# Reading a minibinder's interface with nascent polypeptide-associated complex protein

The binder covers a surface with two neighboring parts: the exposed edge of a β-sheet, and a methionine-rich patch where a helix lies against that sheet. This surface belongs to the nascent polypeptide-associated complex protein from Nitrososphaerota.

Target sequence: MMYPGNRNYRRMAGRMGMDMKEIPEVTEVVIRTADRELVITKPVVNEVESKENTTFVVVADGYEEREVEKPQFSEDDVDIVCLKTGVDRDRAVAALTECEGEVATAIVRLASG

Our minibinder has 76 residues. It pairs a strand with the sheet edge and lays a helix across the patch.

Starting binder sequence: PPLPPIRPPPGPNAVRLFILMRNSPARYGAYLERLGERRYRFEFDGREIDFESDEPDLRDLAILLALLVRAELERQ

In silico complex, binder last:
Amino acid sequence: MMYPGNRNYRRMAGRMGMDMKEIPEVTEVVIRTADRELVITKPVVNEVESKENTTFVVVADGYEEREVEKPQFSEDDVDIVCLKTGVDRDRAVAALTECEGEVATAIVRLASG
Amino acid sequence: PPLPPIRPPPGPNAVRLFILMRNSPARYGAYLERLGERRYRFEFDGREIDFESDEPDLRDLAILLALLVRAELERQ
């Protein structure tokens, strides 16, 4: 007679002073960073609670990874270039684009040109 | 411009782990691969450790390893 037992990891978590439970019915997990997105379909997700922190453990067979298109520079960078060089915003944006977001390089290019 | 590559999923002998902490923006990834019947490879934070285990389920072993990593991170 086979008896389905509890998974040992719940007991192990309890011995460590942690409360572990599976989050049911998770359809996907998305981890978004500054430059990429990891999309995990069919994850197994456990929430682990301790006195000091809450942790999510995500286990997956695989994932999809996408690069997130990000601006090379911010509106603050554009404001700095405009302030330092006197050019309008369109010229500042063009220079920053050509300089891959390097503010000092864009300023120097606009001042010398 | 070329589309970014879609990384293939690990084979049936490997899983990925993600450890996401509520009170920290830090995210920890790890990789667990079965190399043989009792032999495994665990990669964490750019380091690899090969070890033996009698745990038969790769996903259960991954969860156990995540708990150990979580406990170690709390000590730091």

Every structure and binding effect here is a computed estimate that only experiments could confirm. Each design is made from the best one so far, the current lead, and judged against it.

## The paired strand and the helix beside it

Does R16N + L64M compromise predicted binding relative to the starting design? No, it's an improvement. On the binder's strand, Asn16 keeps the backbone hydrogen bond to target Ala60 but gives up the arginine's contact with target Tyr63. On the binder's helix, Met64 touches target Tyr9 and Met12, as leucine does, and also reaches Asn8. Elsewhere, binder Pro9 meets target Tyr63, and binder Leu68 meets target Met12.

A long, flexible methionine may follow the target's helix more closely, though we cannot divide the credit. Both mutations go into the current lead.

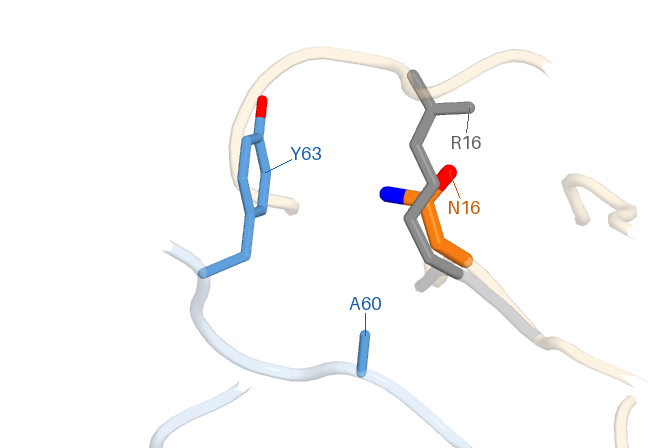
R16N beside target Ala60 and Tyr63, with the old side chain in gray, the new one in orange and target residues in blue. Here and below, any dashes link polar atoms that lie close in one sampled model; the discussion ignores those that don't recur across predictions.

Is the interaction with the target likely to be reinforced by L17W + A71I? No, it is likely undermined. In the current lead, strand residue Leu17 only grazes target Val58 and Val59, and helix residue Ala71 just brushes target Met16 and Met18. The mutant cannot be placed reliably, so we have no new contacts to read. Either larger side chain might crowd the interface: light contact need not mean spare room.

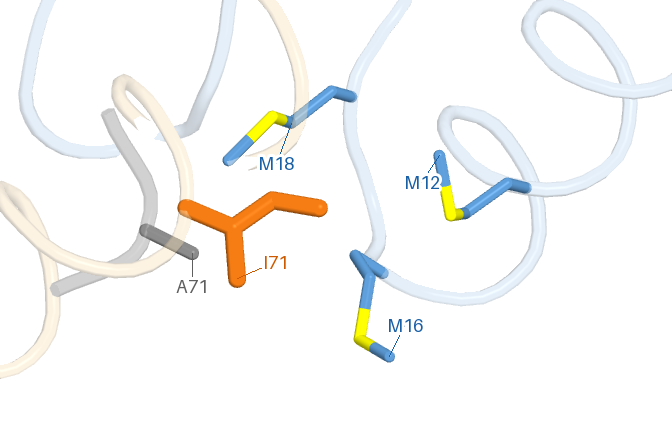
A71I with target Met12, Met16 and Met18.

Is the I19F + D60Y design worth pursuing for binding? No, it is predicted to bind worse. Binder Phe19 rests against target Thr55 and Val57, where isoleucine hardly reaches the sheet, and binder Tyr60 adds target Arg7 to the aspartate's contact with Tyr9. Binder Asp57 also gains a salt bridge to that arginine.

Farther along the binder's helix, however, Leu67 loses target Val48, Leu68 loses target Met12, and Arg70 loses its hydrogen bond to the Val48 backbone. Perhaps the new rings gain their local contacts by unseating the helix.

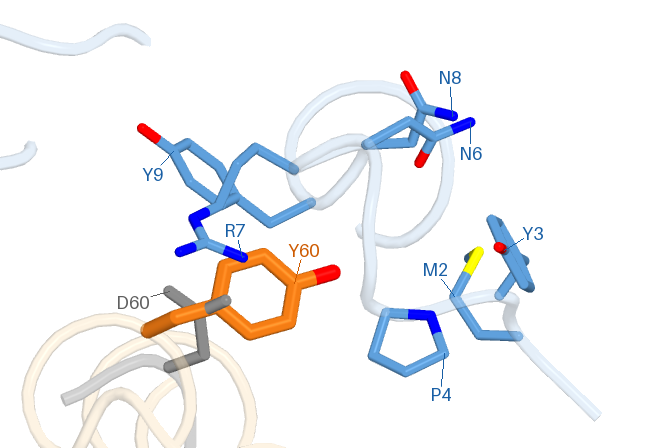
D60Y near the target's N-terminal residues, including Arg7, Asn8 and Tyr9.

Does M64R + L67F compromise binding relative to the current lead? Yes, the prediction is that it does. Binder Met64 lies against target Asn8, Tyr9 and Met12, while binder Leu67 nestles among target Tyr9, Met12, Ala13, Met20 and Val48. With both replaced, no trustworthy arrangement of the complex emerges. A rigid ring may overfill the leucine's pocket, or a charge may sit poorly at its rim.

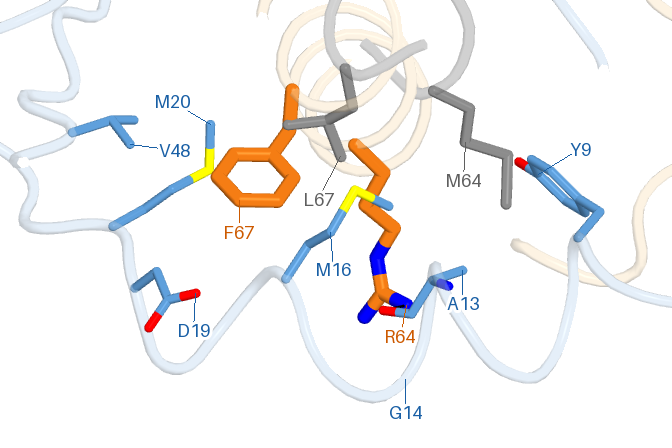
L67F and M64R with target residues including Tyr9, Ala13, Met16, Met20 and Val48.

Is L67I likely to reinforce the interaction? No, it likely leaves it as is. Binder Ile67 keeps target Tyr9, Met12, Ala13 and Met20 but no longer reaches Val48, while binder Pro9 shifts from target Tyr63 to Asp61. The pocket seems to accept an aliphatic side chain of the same volume with different branching. Leu67 stays.

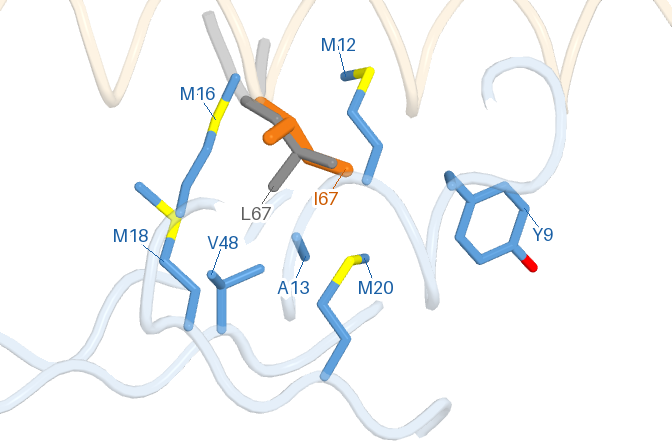
L67I among target residues including Tyr9, Met12, Ala13, Met20 and Val48.

## Side chains along the sheet edge

Is the L20I design worth pursuing? Not for binding, which is predicted to be about the same. Either binder residue makes the backbone hydrogen bond to target Phe56, and isoleucine adds a contact with target Ile31. Meanwhile, binder Pro9 leaves target Tyr63, and binder Arg70 loses its bond to the backbone of target Val48. Gains and losses may cancel, and we keep Leu20.

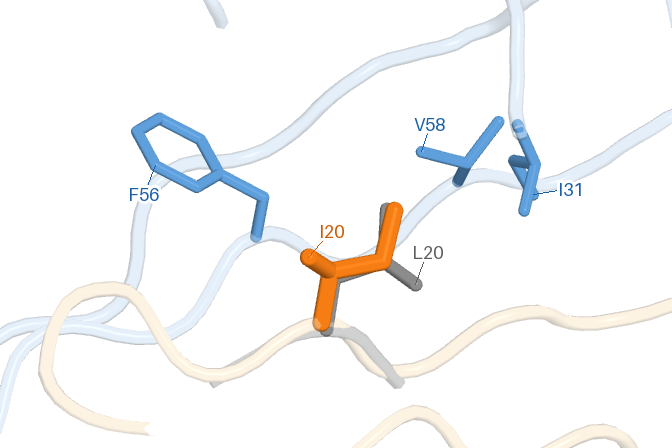
L20I with target Ile31, Phe56 and Val58.

Does L17I compromise modelled binding? No, it improves it. Where binder Leu17 only skims target Val58 and Val59, isoleucine settles against Val59. Binder Arg27 also picks up target Ile31, although binder Pro9 loses target Tyr63.

Isoleucine branches at its β-carbon, a shape that favors extended backbones, so it plausibly steadies the strand while bringing nonpolar bulk close to the valine. Ile17 joins the current lead.

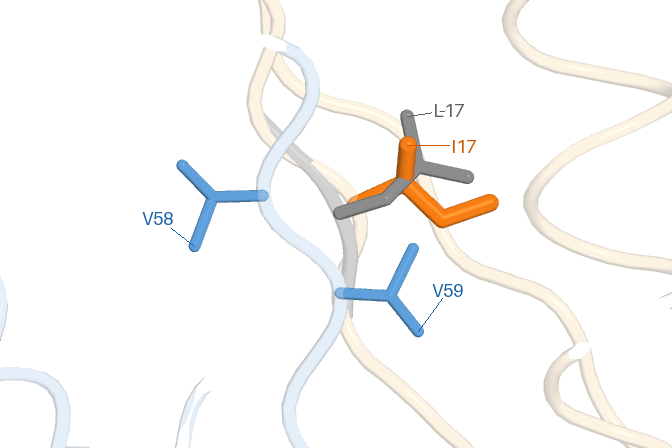
L17I beside target Val58 and Val59.

Is the interaction likely to be reinforced by V15I + I17V? No, it is likely much the same. Both binder positions still touch target Val59, though position 15 loses Ala60. Binder Phe18 trades target Val58 for Ala60, among other scattered shifts. Both replacements are β-branched and nonpolar, which may explain why the exchange matters so little. Neither is kept.

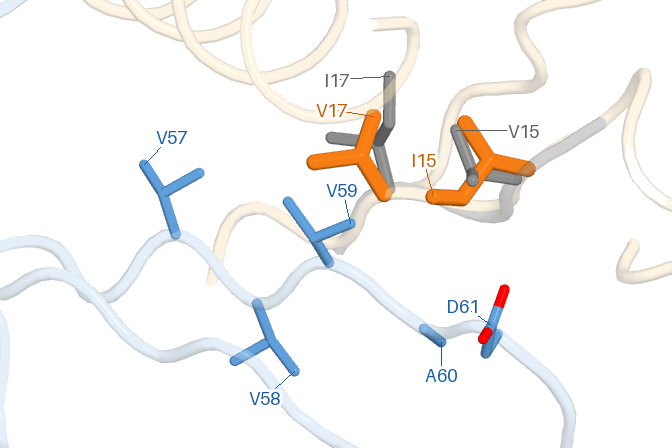
V15I and I17V along the target segment from Val57 to Asp61.

Is L20F worth pursuing for binding? No, this design is expected to bind worse. In the current lead, Leu20 now touches target Ile31 and bonds to the backbone of target Phe56. Phenylalanine does both and adds Val58, but binder Arg27 loses target Ile31, and binder Pro9 replaces Asn16 against target Tyr63. Since isoleucine is tolerated here, the ring's extra bulk may be disturbing its neighbors.

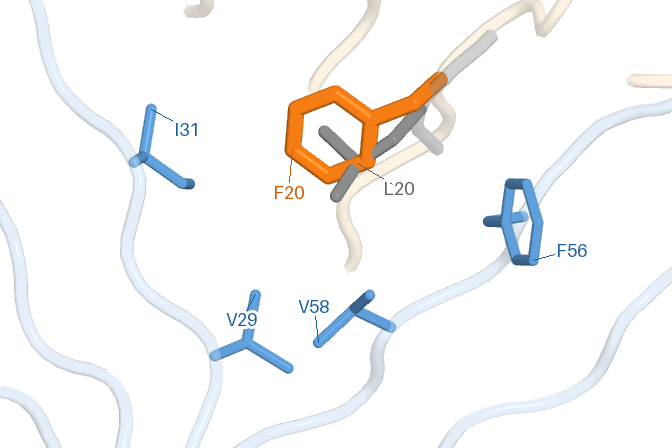
L20F with target Val29, Ile31, Phe56 and Val58.

Does F18D compromise binding relative to the current lead? No, in the prediction it roughly matches it. Binder Phe18 covers target Ile31, Ile40 and Val58. Aspartate abandons that packing and keeps only the backbone hydrogen bond to Val58, while binder Ile19 gains target Thr55.

We would ordinarily expect a penalty for putting a charge beside such a greasy patch, and the contacts do not explain its absence. Phe18 stays.

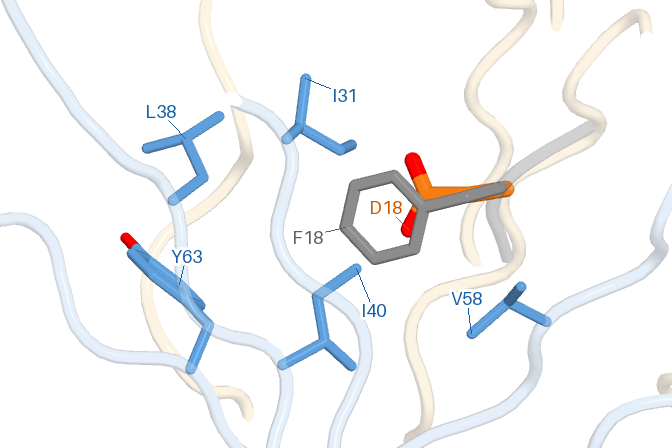
F18D with target Ile31, Leu38, Ile40, Val58 and Tyr63.

## The helix face and the flanking loops

Is the interaction likely to be reinforced by I6V + R70I? Yes, and the predicted gain is large. Binder Arg70 lies against target Met18 and Thr55, with hydrogen bonds to Ser50, Thr55 and the Asn53 backbone. Ile70 gives up those bonds, keeps the packing and adds target Val48. In the binder's N-terminal loop, Val6 retains the contact with target Tyr63 and adds a backbone hydrogen bond to it. Binder Leu67 gains target Met16, while binder Ile17 and Arg59 ease away from target Val59 and Val44, respectively.

Hydrogen bonds must repay the cost of stripping water from polar groups, so a compact hydrocarbon may suit this largely nonpolar site better than arginine. The loop may contribute too, and both mutations are carried forward.

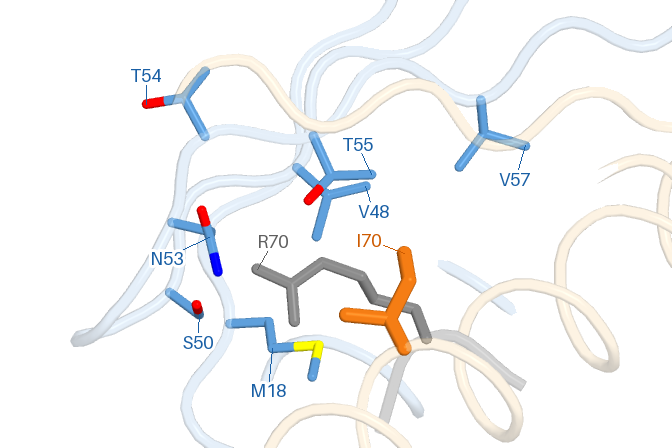
R70I with target residues including Met18, Val48, Ser50, Asn53 and Thr55.

Is the R59L + M64R design worth pursuing? Not for binding; the estimate is essentially unchanged. Binder Leu59 keeps target Val59 and exchanges the arginine's salt bridge with target Asp61 for contact with Val44. Binder Arg64 holds target Tyr9 and Met12 but loses Asn8.

Arginine's hydrocarbon stem can apparently stand in for methionine here, which casts suspicion on L67F in the earlier pairing without proving it responsible. The current lead stands.

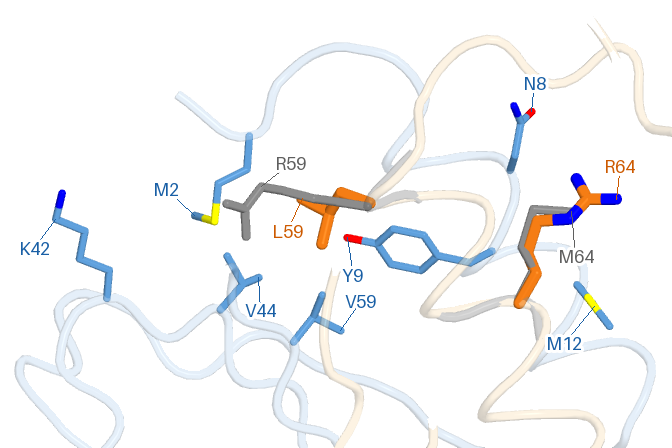
M64R and R59L with target residues including Asn8, Tyr9, Met12, Val44 and Val59.

Does N16F + D60T compromise computed binding? No, it comes out about level. Binder Phe16 keeps the asparagine's backbone bond to target Ala60 and contact with Tyr63, and adds Gly62. Binder Thr60 stays on target Tyr9 but cannot make the aspartate's salt bridge to target Arg7. Binder Arg59 also leaves target Val59 and Asp61 for Val44. Added packing may offset the lost charge pairs, or those pairs may be worth little. Neither mutation is kept.

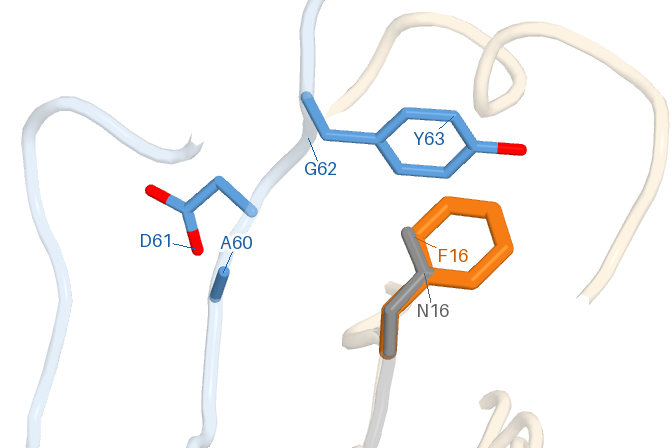
N16F beside target Ala60, Asp61, Gly62 and Tyr63.

Is P9H + R27V likely to reinforce the interaction? Yes, it is predicted to do so. Binder Pro9 rests on target Asp61 and Gly62, whereas His9 merely brushes Tyr63. Its neighbors take over: binder Pro10 now covers Asp61 and Gly62, and binder Pro8 pairs its backbone with that of Tyr63. Binder Val27 keeps target Ile31 without the arginine's hydrogen bond to the backbone of target Arg32. Binder Val15 and Leu67 lose target Ala60 and Tyr9, respectively.

The benefit could come from a better-seated loop, from a small nonpolar partner for Ile31, or from both. The pair enters the current lead.

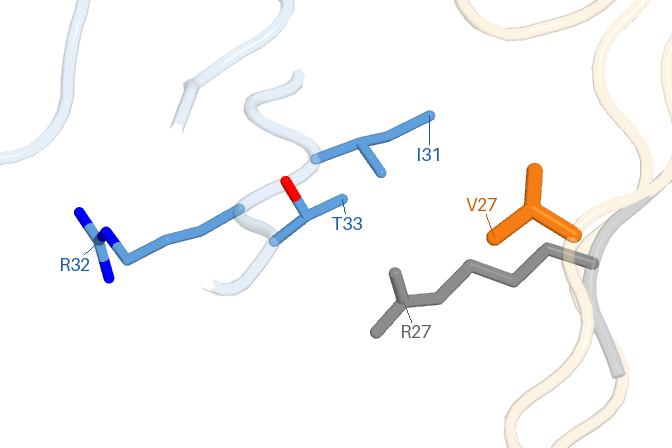
R27V with target Ile31, Arg32 and Thr33.

## Where the proline-rich loop meets the strand

Is R7Y + F18I worth pursuing for binding? No, the modelled binding is weaker. Binder position 7 makes only glancing contact around target Gly62 and Tyr63 with either side chain. Binder Ile18 keeps target Ile31, Ile40 and the backbone bond to Val58, but loses the ring's packing against that valine. Binder Leu20 also loses its packing with target Ile31 and Phe56, and binder Asn16 its bond to the backbone of target Asp61.

The strand may be loosening. Yet aspartate is tolerated at position 18 in an earlier design, so we cannot simply blame the missing ring.

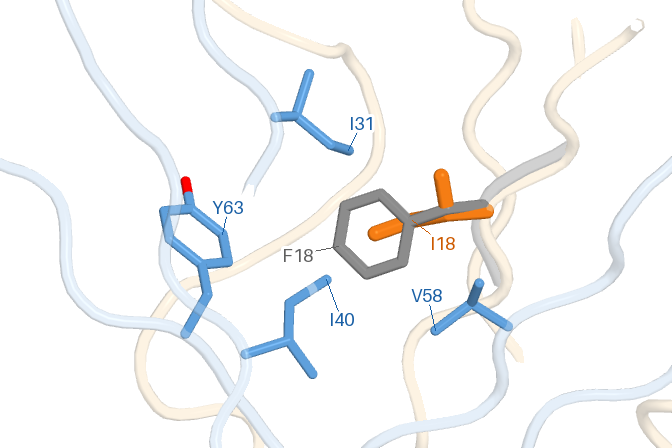
F18I with target Ile31, Ile40, Val58 and Tyr63.

Does P8S + I17V compromise binding relative to the current lead? No, it is expected to match it. Binder Ser8 reproduces the proline's packing and backbone hydrogen bond with target Tyr63, suggesting that neither depends on the ring. Binder Val17, like Ile17 in this lead, sits lightly by target Val58 and Val59, and it preserves the β-branching. We keep Pro8 and Ile17.

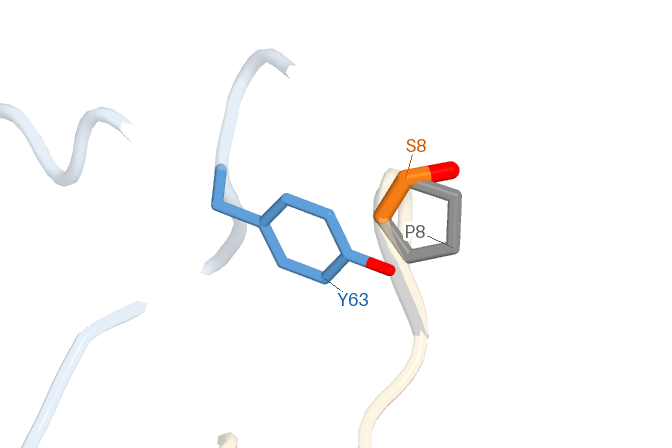
P8S beside target Tyr63.

Is the interaction likely to be reinforced by N16D + M64R? No, it is likely weakened. Binder Arg64 touches target Tyr9 and Met12, just as methionine does. Binder Asp16 keeps the backbone bond to target Ala60 but loses the asparagine's bond to the backbone of target Asp61. The binder's loop rearranges as well: Arg7 replaces Pro8 in bonding to target Tyr63, and Pro10 leaves target Asp61 and Gly62.

Aspartate lacks asparagine's side-chain hydrogen bond donor and brings a negative charge near Asp61. With Arg64 tolerated alongside R59L, Asp16 is the likelier cause, though no design tests it alone.

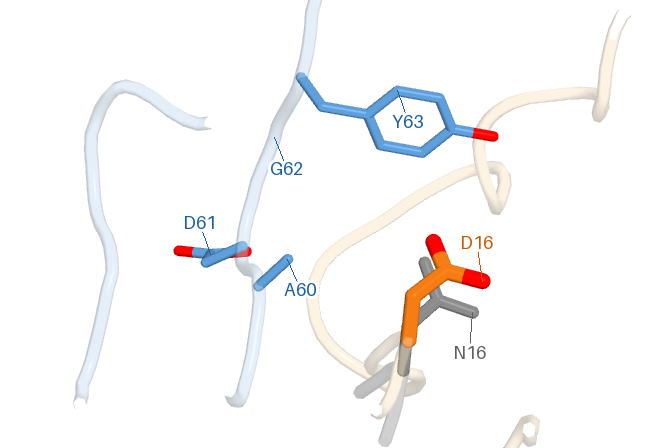
N16D beside target Ala60, Asp61, Gly62 and Tyr63.

## The whole interface

The best design overall carries I6V + P9H + R16N + L17I + R27V + L64M + R70I. It is predicted to bind far better than the starting design, and its interface is modelled with confidence.

Final binder sequence: PPLPPVRPHPGPNAVNIFILMRNSPAVYGAYLERLGERRYRFEFDGREIDFESDEPDLRDLAIMLALLVIAELERQ

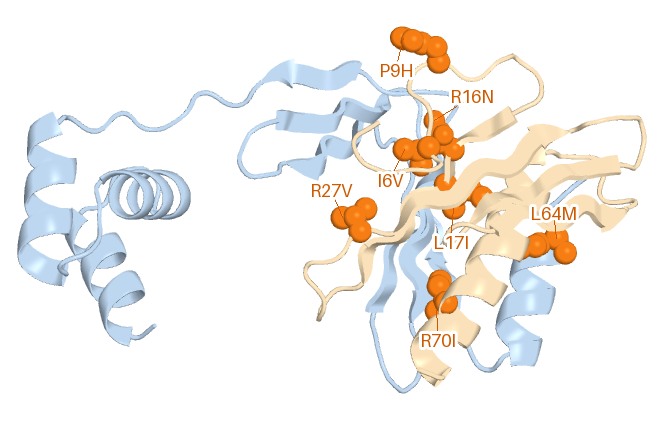
The final complex, with the target in pale blue, the binder in pale orange and side chains that differ from the start as orange spheres.

So what does this target want? The predictions favor a binder strand whose backbone at positions 16, 18, 20 and 22 pairs with target Ala60, Val58, Phe56 and Thr54. Along it, they favor a neutral residue such as asparagine at 16, a β-branched one at 17, and leucine or isoleucine at 20. Binder Phe18 covers a nonpolar patch, though the need for its ring is unsettled. On the flanks, the favored design drapes a loop carrying Val6 and His9 over target Asp61 to Tyr63, and sets Val27 against target Ile31.

On the binder's helix, the predictions favor medium-sized nonpolar side chains facing the methionine-rich patch: methionine at 64, leucine or isoleucine at 67, and isoleucine at 70. The salt bridges from binder positions 59 and 60 appear replaceable.

They disfavor phenylalanine at binder position 20. Less certainly, because these mutations come in pairs, they warn against a negative charge at 16, large rings at 17 or 67, and the combinations I19F + D60Y and R7Y + F18I. Throughout, a side chain is best judged by how the whole strand, helix and loop sit once it is in place.